# Designing a minibinder against a tyrosine phosphatase domain protein

The target is a tyrosine specific protein phosphatases domain-containing protein from an Acidobacteriota bacterium.

Target sequence: MSARWRFQGSSRAGRFLYSNRVRWENNGHACVYRAGRPVTKIWERLYLGSLKDAVQLARSNPRRIATVISLCRQKAVPRAPKIIYIQIPIPDAAPISAQKLEDILYAIAIGVRRGSVLVHCREGMNRSPILVAAWMDRSGYAEIDKALSEIAKLRDLAPSRALLTSVRDLLRE

Starting binder: MSAEVFPILDPVEENGGKYPYTMYIFVYGAEEPIRIFLHKDGGYTVITEEGEKDFDEDTTFDDVLENALEFADKILS

All structures and outcomes here are computed rather than measured, with each swap's effect inferred from a predicted interface.

## Design 1

Binder loop residue Y28 rests on target A80 and P81, while F61, in the binder's second helix, meets target D103 and Y106. What do Y28→R and F61→E together do to binding?

Prediction: They greatly weaken modelled binding, so the starting binder remains the reference, the best design so far. No reliable pose emerges. Glutamate near target D103 may be repelled, but the swaps' effects cannot be separated.

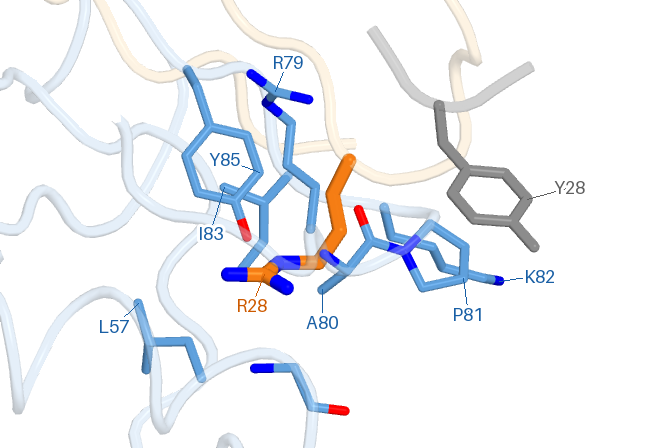
Y28→R overlaid on the earlier pose near target R79, A80 and P81, with the old side chain gray, the new one orange and target residues blue. The close-ups each come from a single predicted structure, whose polar contacts are dashed; the text counts only contacts that most of the models share.

## Design 2

Binder loop residue D10 has no steady target contact. In which direction, if any, does D10→F move binding?

Prediction: Sharply downward. The binder cannot be placed with confidence, and D10's lack of contacts leaves this unexplained.

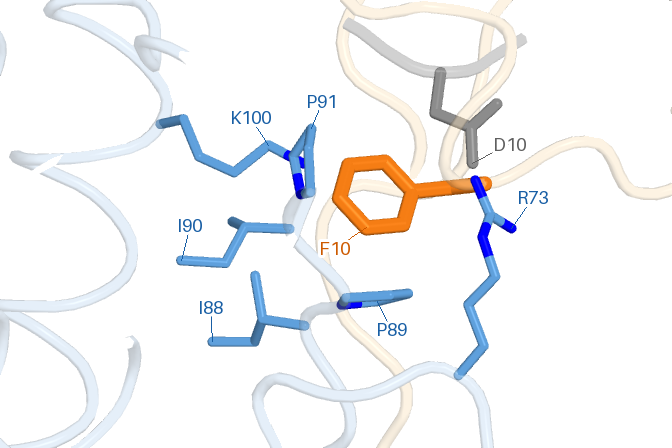
D10→F overlaid on the earlier pose, near target R73, P89 and P91.

## Design 3

Binder loop residue I8 lies against target P95, I96 and S97. Could I8→V give a tighter hold?

Prediction: No, the expected hold stays similar, and the reference keeps I8. Valine only grazes those residues and target P91 and A94, suggesting that close packing here matters little in this pose.

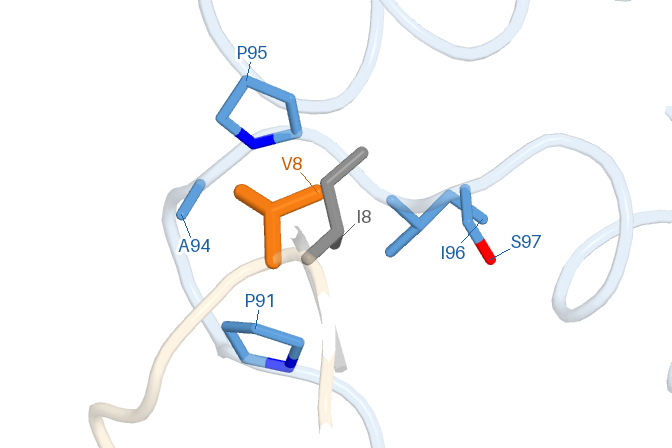
I8→V beside target P95, I96 and S97.

## Design 4

P11, in the binder's first helix, makes no lasting contact with the target. Would one anticipate weaker binding from P11→D?

Prediction: No, much better binding is anticipated, and this becomes the reference. D11 has no steady contact either, but the pose shifts: binder F6 settles against target L51, V55 and Q74, while binder I25 eases off target I86. Replacing the rigid proline may let the preceding loop reach this largely nonpolar patch.

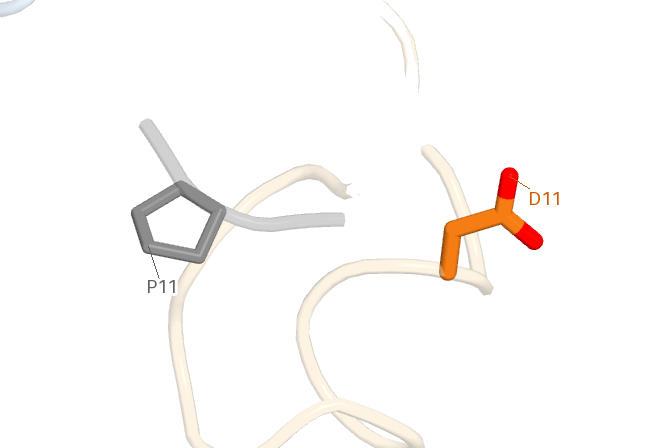
P11→D with the old binder overlaid on the new pose and no target residue close enough to draw.

## Design 5

In the binder's second helix, A72 touches target I84 and D73 forms a salt bridge with target R114. What follows for target engagement from A72→Y with D73→S?

Prediction: Probably much weaker engagement, with no dependable pose. Tyrosine may crowd I84, and serine cannot keep the salt bridge; either could be responsible.

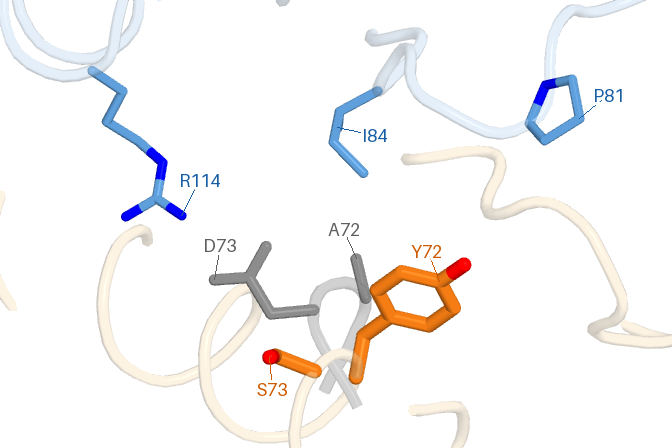
A72→Y and D73→S with target P81, I84 and R114.

## Design 6

I25, in the binder's first strand, skims target I84, Y85 and I86. L69, in its second helix, presses on target I84 and R114. What do I25→L and L69→I do to binding?

Prediction: They severely weaken computed binding and leave the pose uncertain. Both swaps preserve size and nonpolar character, so side-chain branching may matter at one or both sites.

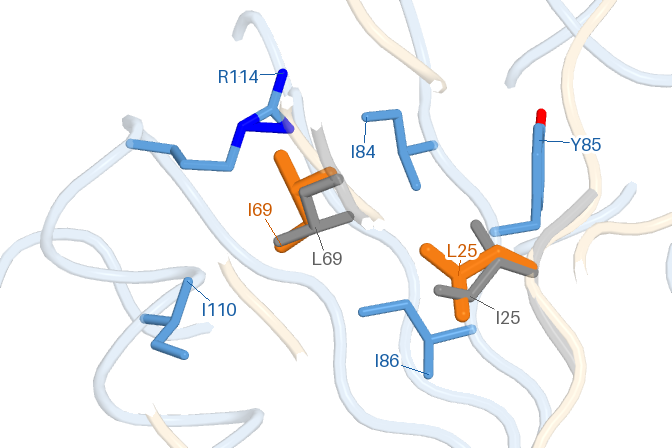
I25→L and L69→I near target I84, I86, I110 and R114.

## Design 7

Y44, in the binder's third strand, hydrogen-bonds to Q99 and D103 on a target helix. Which way, if any, does binding move with Y44→L?

Prediction: Steeply downward, and no trustworthy placement is found. Leucine's side chain cannot form hydrogen bonds, which plausibly explains the loss.

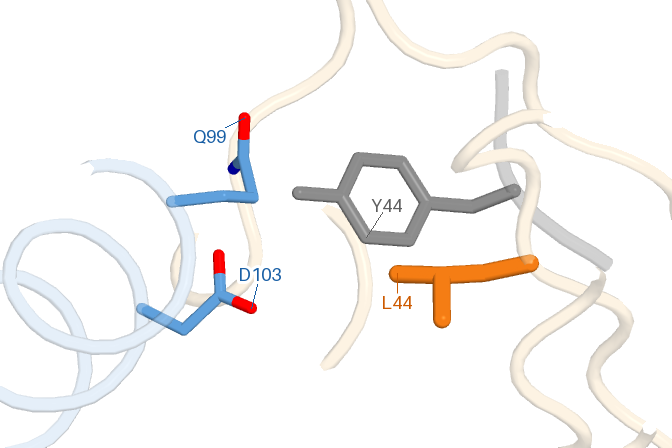
Y44→L overlaid on the earlier pose beside target Q99 and D103.

## Design 8

The reference retains Y44 and its hydrogen bonds to target Q99 and D103. Could Y44→T tighten the hold?

Prediction: No, a far looser hold is expected, again without a reliable pose. Threonine has a hydroxyl but is much shorter. Taken with leucine, this suggests that the site needs tyrosine's ring and reach to deliver a polar group.

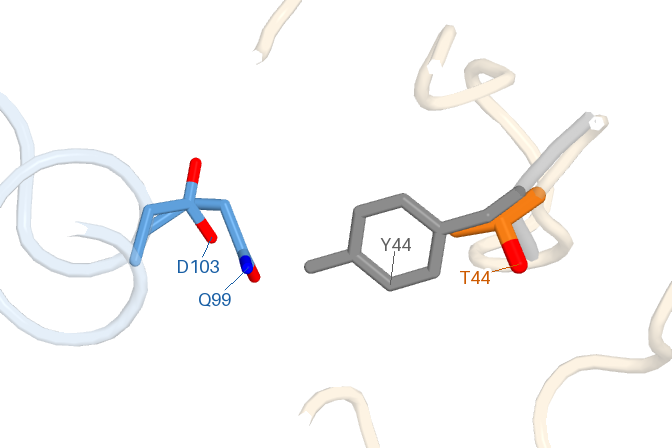
Y44→T with target Q99 and D103.

## Design 9

Binder Y28 sits on target A80 and P81, and binder A72 on target I84. Would one anticipate poorer binding from Y28→K with A72→V?

Prediction: Yes, weaker binding is anticipated. Both new residues keep the same partners, but the pose moves. Binder Y44 gains packing against target D103, while binder F6 leaves its patch. That departure may be the cost, though neither swap can be singled out.

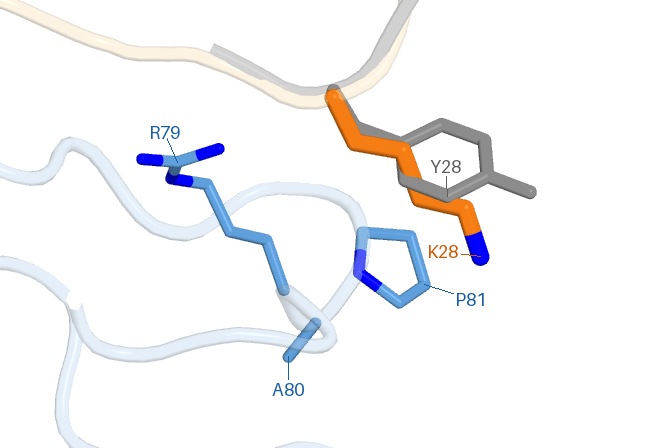
Y28→K beside target R79, A80 and P81.

## Design 10

T22, in the binder's first strand, makes a backbone hydrogen bond to target K100 and also hydrogen-bonds to target D103. Binder Y28 contacts target A80 and P81. How does engagement respond to T22→I with Y28→L?

Prediction: Probably stronger engagement, and both swaps join P11→D in the reference. I22 gives up those bonds and just brushes target Q87 and P89, while L28 rests on P81. Leucine plausibly suits the nonpolar proline ring, but the contacts do not explain the gain or show which swap supplies it.

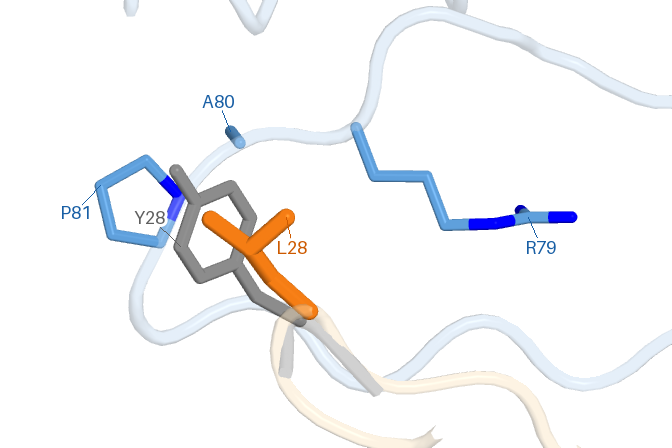
Y28→L beside target R79, A80 and P81.

## Design 11

Binder loop residue Y21 lies against target K100 and D103, hydrogen-bonding to the latter. Binder L28 touches target P81. What do Y21→E and L28→K do to binding?

Prediction: They greatly weaken modelled binding. E21 hydrogen-bonds to target S97 and meets Q99 and K100, but sits near D103, whose like charge may repel it. K28 contacts target R79 and P81. In the shifted pose, binder F6 trades its patch for target I90 and P91, and binder P7 meets target R73. This pair alone cannot apportion the loss.

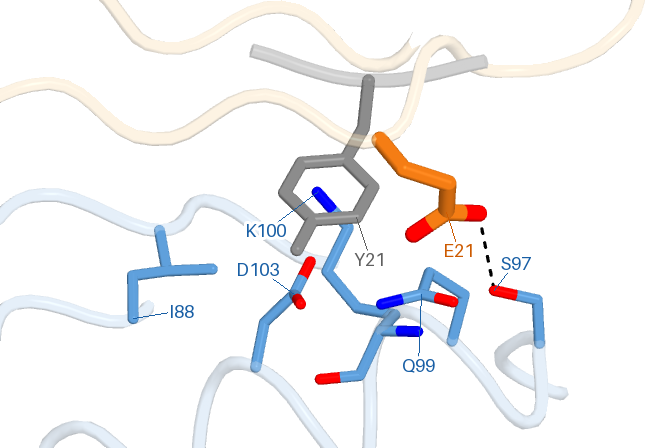
Y21→E among target S97, Q99, K100 and D103.

## Design 12

E14, in the binder's first helix, has no steady target partner; binder L69 contacts target I84 and R114. In which direction, if any, do E14→Y and L69→F take binding?

Prediction: Far downward. Y14 finds no partner, while F69 adds target I86 and I110 to the old contacts. The binder shifts, its E4 gaining a salt bridge and backbone hydrogen bond with target K75 as its F6 loses the patch. The larger ring may displace the binder, although Y14 could contribute.

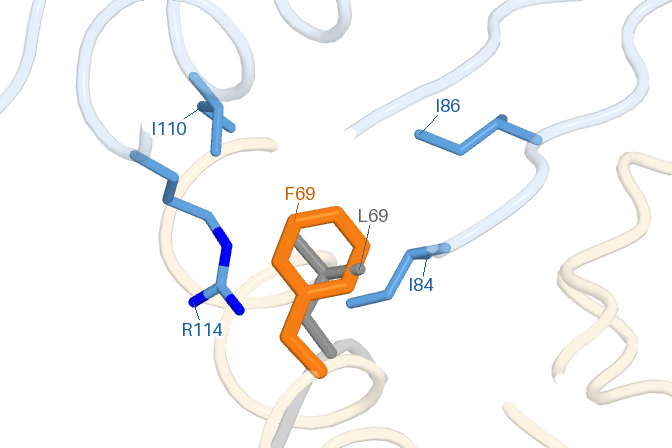
L69→F among target I84, I86, I110 and R114.

## Design 13

Binder loop residue F6 covers target L51, V55 and Q74, and binder I22 lightly touches target Q87 and P89. Could F6→V with I22→V give a tighter hold?

Prediction: No, the expected hold is looser. V22 keeps the same faint contacts. As the pose shifts, V6 moves to target K75, Q87 and P89 and pairs backbones with target R73. Valine may be too small for the original patch, though that swap is not tested alone.

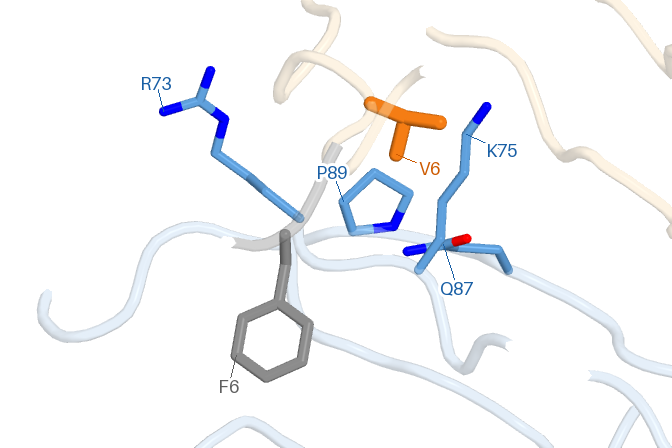
F6→V near target R73, K75, Q87 and P89, with the old binder overlaid on the new pose.

## Design 14

Binder I8 now rests on target R73 and Q74, while binder I25 skims the target strand from I84 to I86. Would one anticipate weaker binding from I8→Y with I25→H?

Prediction: Yes, much weaker binding is anticipated, with no convincing pose. Extra bulk in the loop or a polar histidine beside the target's isoleucines could each be at fault.

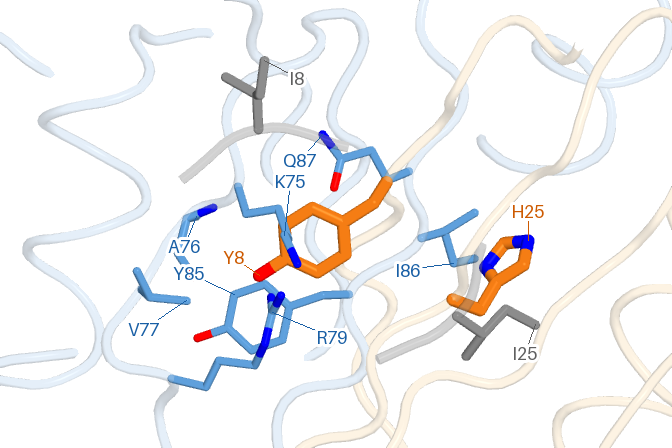
I8→Y and I25→H overlaid on the earlier pose near target K75, V77, Y85 and I86.

## Design 15

Binder Y21 leans on target K100 and D103 and hydrogen-bonds to D103. What consequence does Y21→E alone have for engagement?

Prediction: Probably far weaker engagement, even with L28 intact. E21 has no stable contact. The pose changes, bringing binder Y24 against target Q87 and binder T60 against target A3, but pulling binder F6 off its patch. Both glutamate designs suggest that an acid near D103 poorly replaces tyrosine's ring and hydrogen-bond donor.

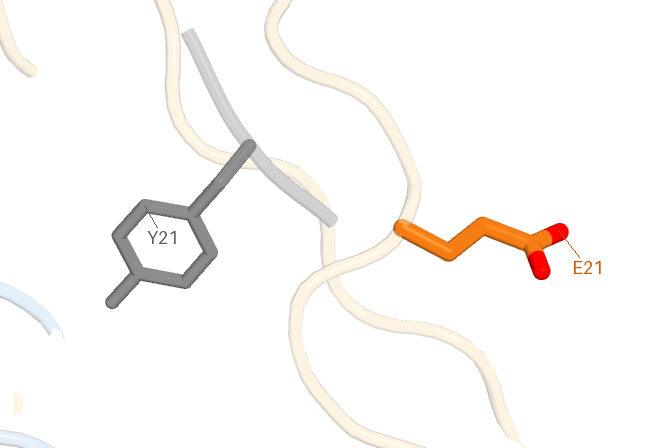
Y21→E with the old binder overlaid on the new pose and no target residue near enough to draw.

## Design 16

F26, in the binder's first strand, lies against target K75 and R79 and shares a backbone hydrogen bond with target Y85. What does F26→E do to binding?

Prediction: It greatly weakens computed binding. E26 forms salt bridges with both basic residues and keeps the backbone bond and R79 packing, while binder I25 gains packing on target I86. Salt bridges compete with water and probably cannot replace a ring lying along those long side chains.

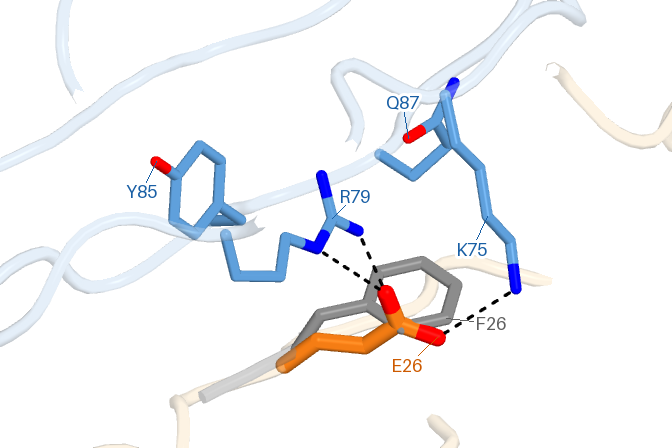
F26→E with target K75, R79, Y85 and Q87.

## Design 17

Binder loop residue P7 nestles against target K75 and V77, with a backbone hydrogen bond to K75. Which way, if any, does P7→A move binding?

Prediction: Sharply downward, leaving the binder's placement unresolved. Alanine offers less surface and more backbone freedom, so the loop may lose its fit.

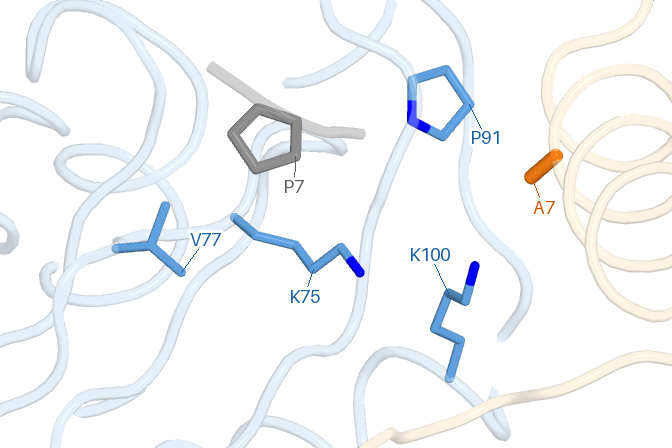
P7→A overlaid on the earlier pose, with target K75, V77, P91 and K100.

## Design 18

The reference keeps P7 against target K75 and V77. Could P7→K give a tighter hold?

Prediction: No, a much looser hold is expected. K7 only grazes target R73. The pose shifts, with binder F26 gaining target Q87 and binder F6 losing its patch. Short and long replacements both fare badly, suggesting that proline's ring shapes this loop.

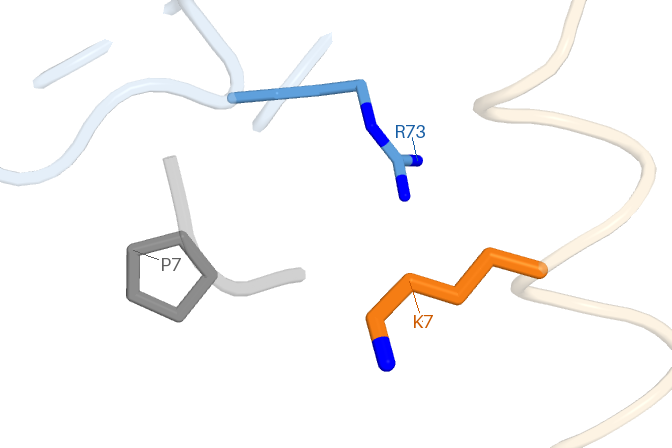
P7→K near target R73, with the old binder overlaid on the new pose.

## What this target wants from a binder

Design 10, carrying P11→D, T22→I and Y28→L, is the best overall, with a confidently modelled interface and far better predicted binding than the start.

Final binder: MSAEVFPILDDVEENGGKYPYIMYIFVLGAEEPIRIFLHKDGGYTVITEEGEKDFDEDTTFDDVLENALEFADKILS

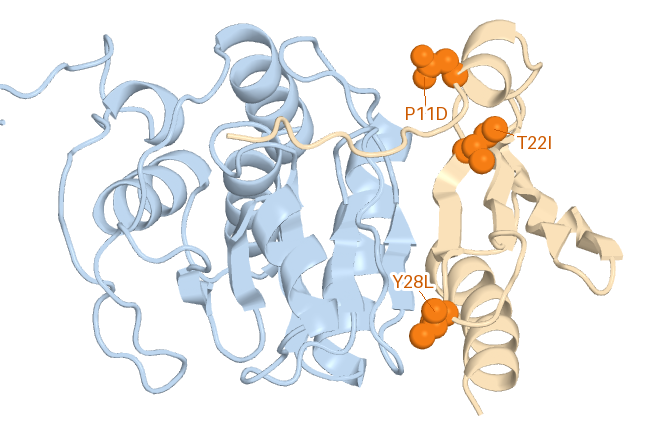
The final complex, with the target pale blue, the binder pale orange and the side chains changed from the start as orange spheres.

The predictions favor a binder loop that sets aromatic F6 on target L51, V55 and Q74, with proline at binder position 7 and aspartate rather than proline at 11. Backbone hydrogen bonds join binder P7 and L9 to target K75 and R73, and binder Y24 and F26 to target Q87 and Y85. Phenylalanine is preferred to glutamate at binder position 26, despite the nearby positive charges.

Along the target helix, the predictions favor binder tyrosines at 21 and 44, both reaching target D103. The binder's second helix supplies nonpolar F61, L65, L69 and a small A72, while its D62, E66 and D73 pair with target R113 or R114; swaps in this helix are tested only in combination. Binder I22 and L28 are favored as a pair.

The predictions argue against glutamate at binder position 21, shorter side chains at 44, phenylalanine at 10, and swaps that draw F6 off its patch, even when they add contacts elsewhere.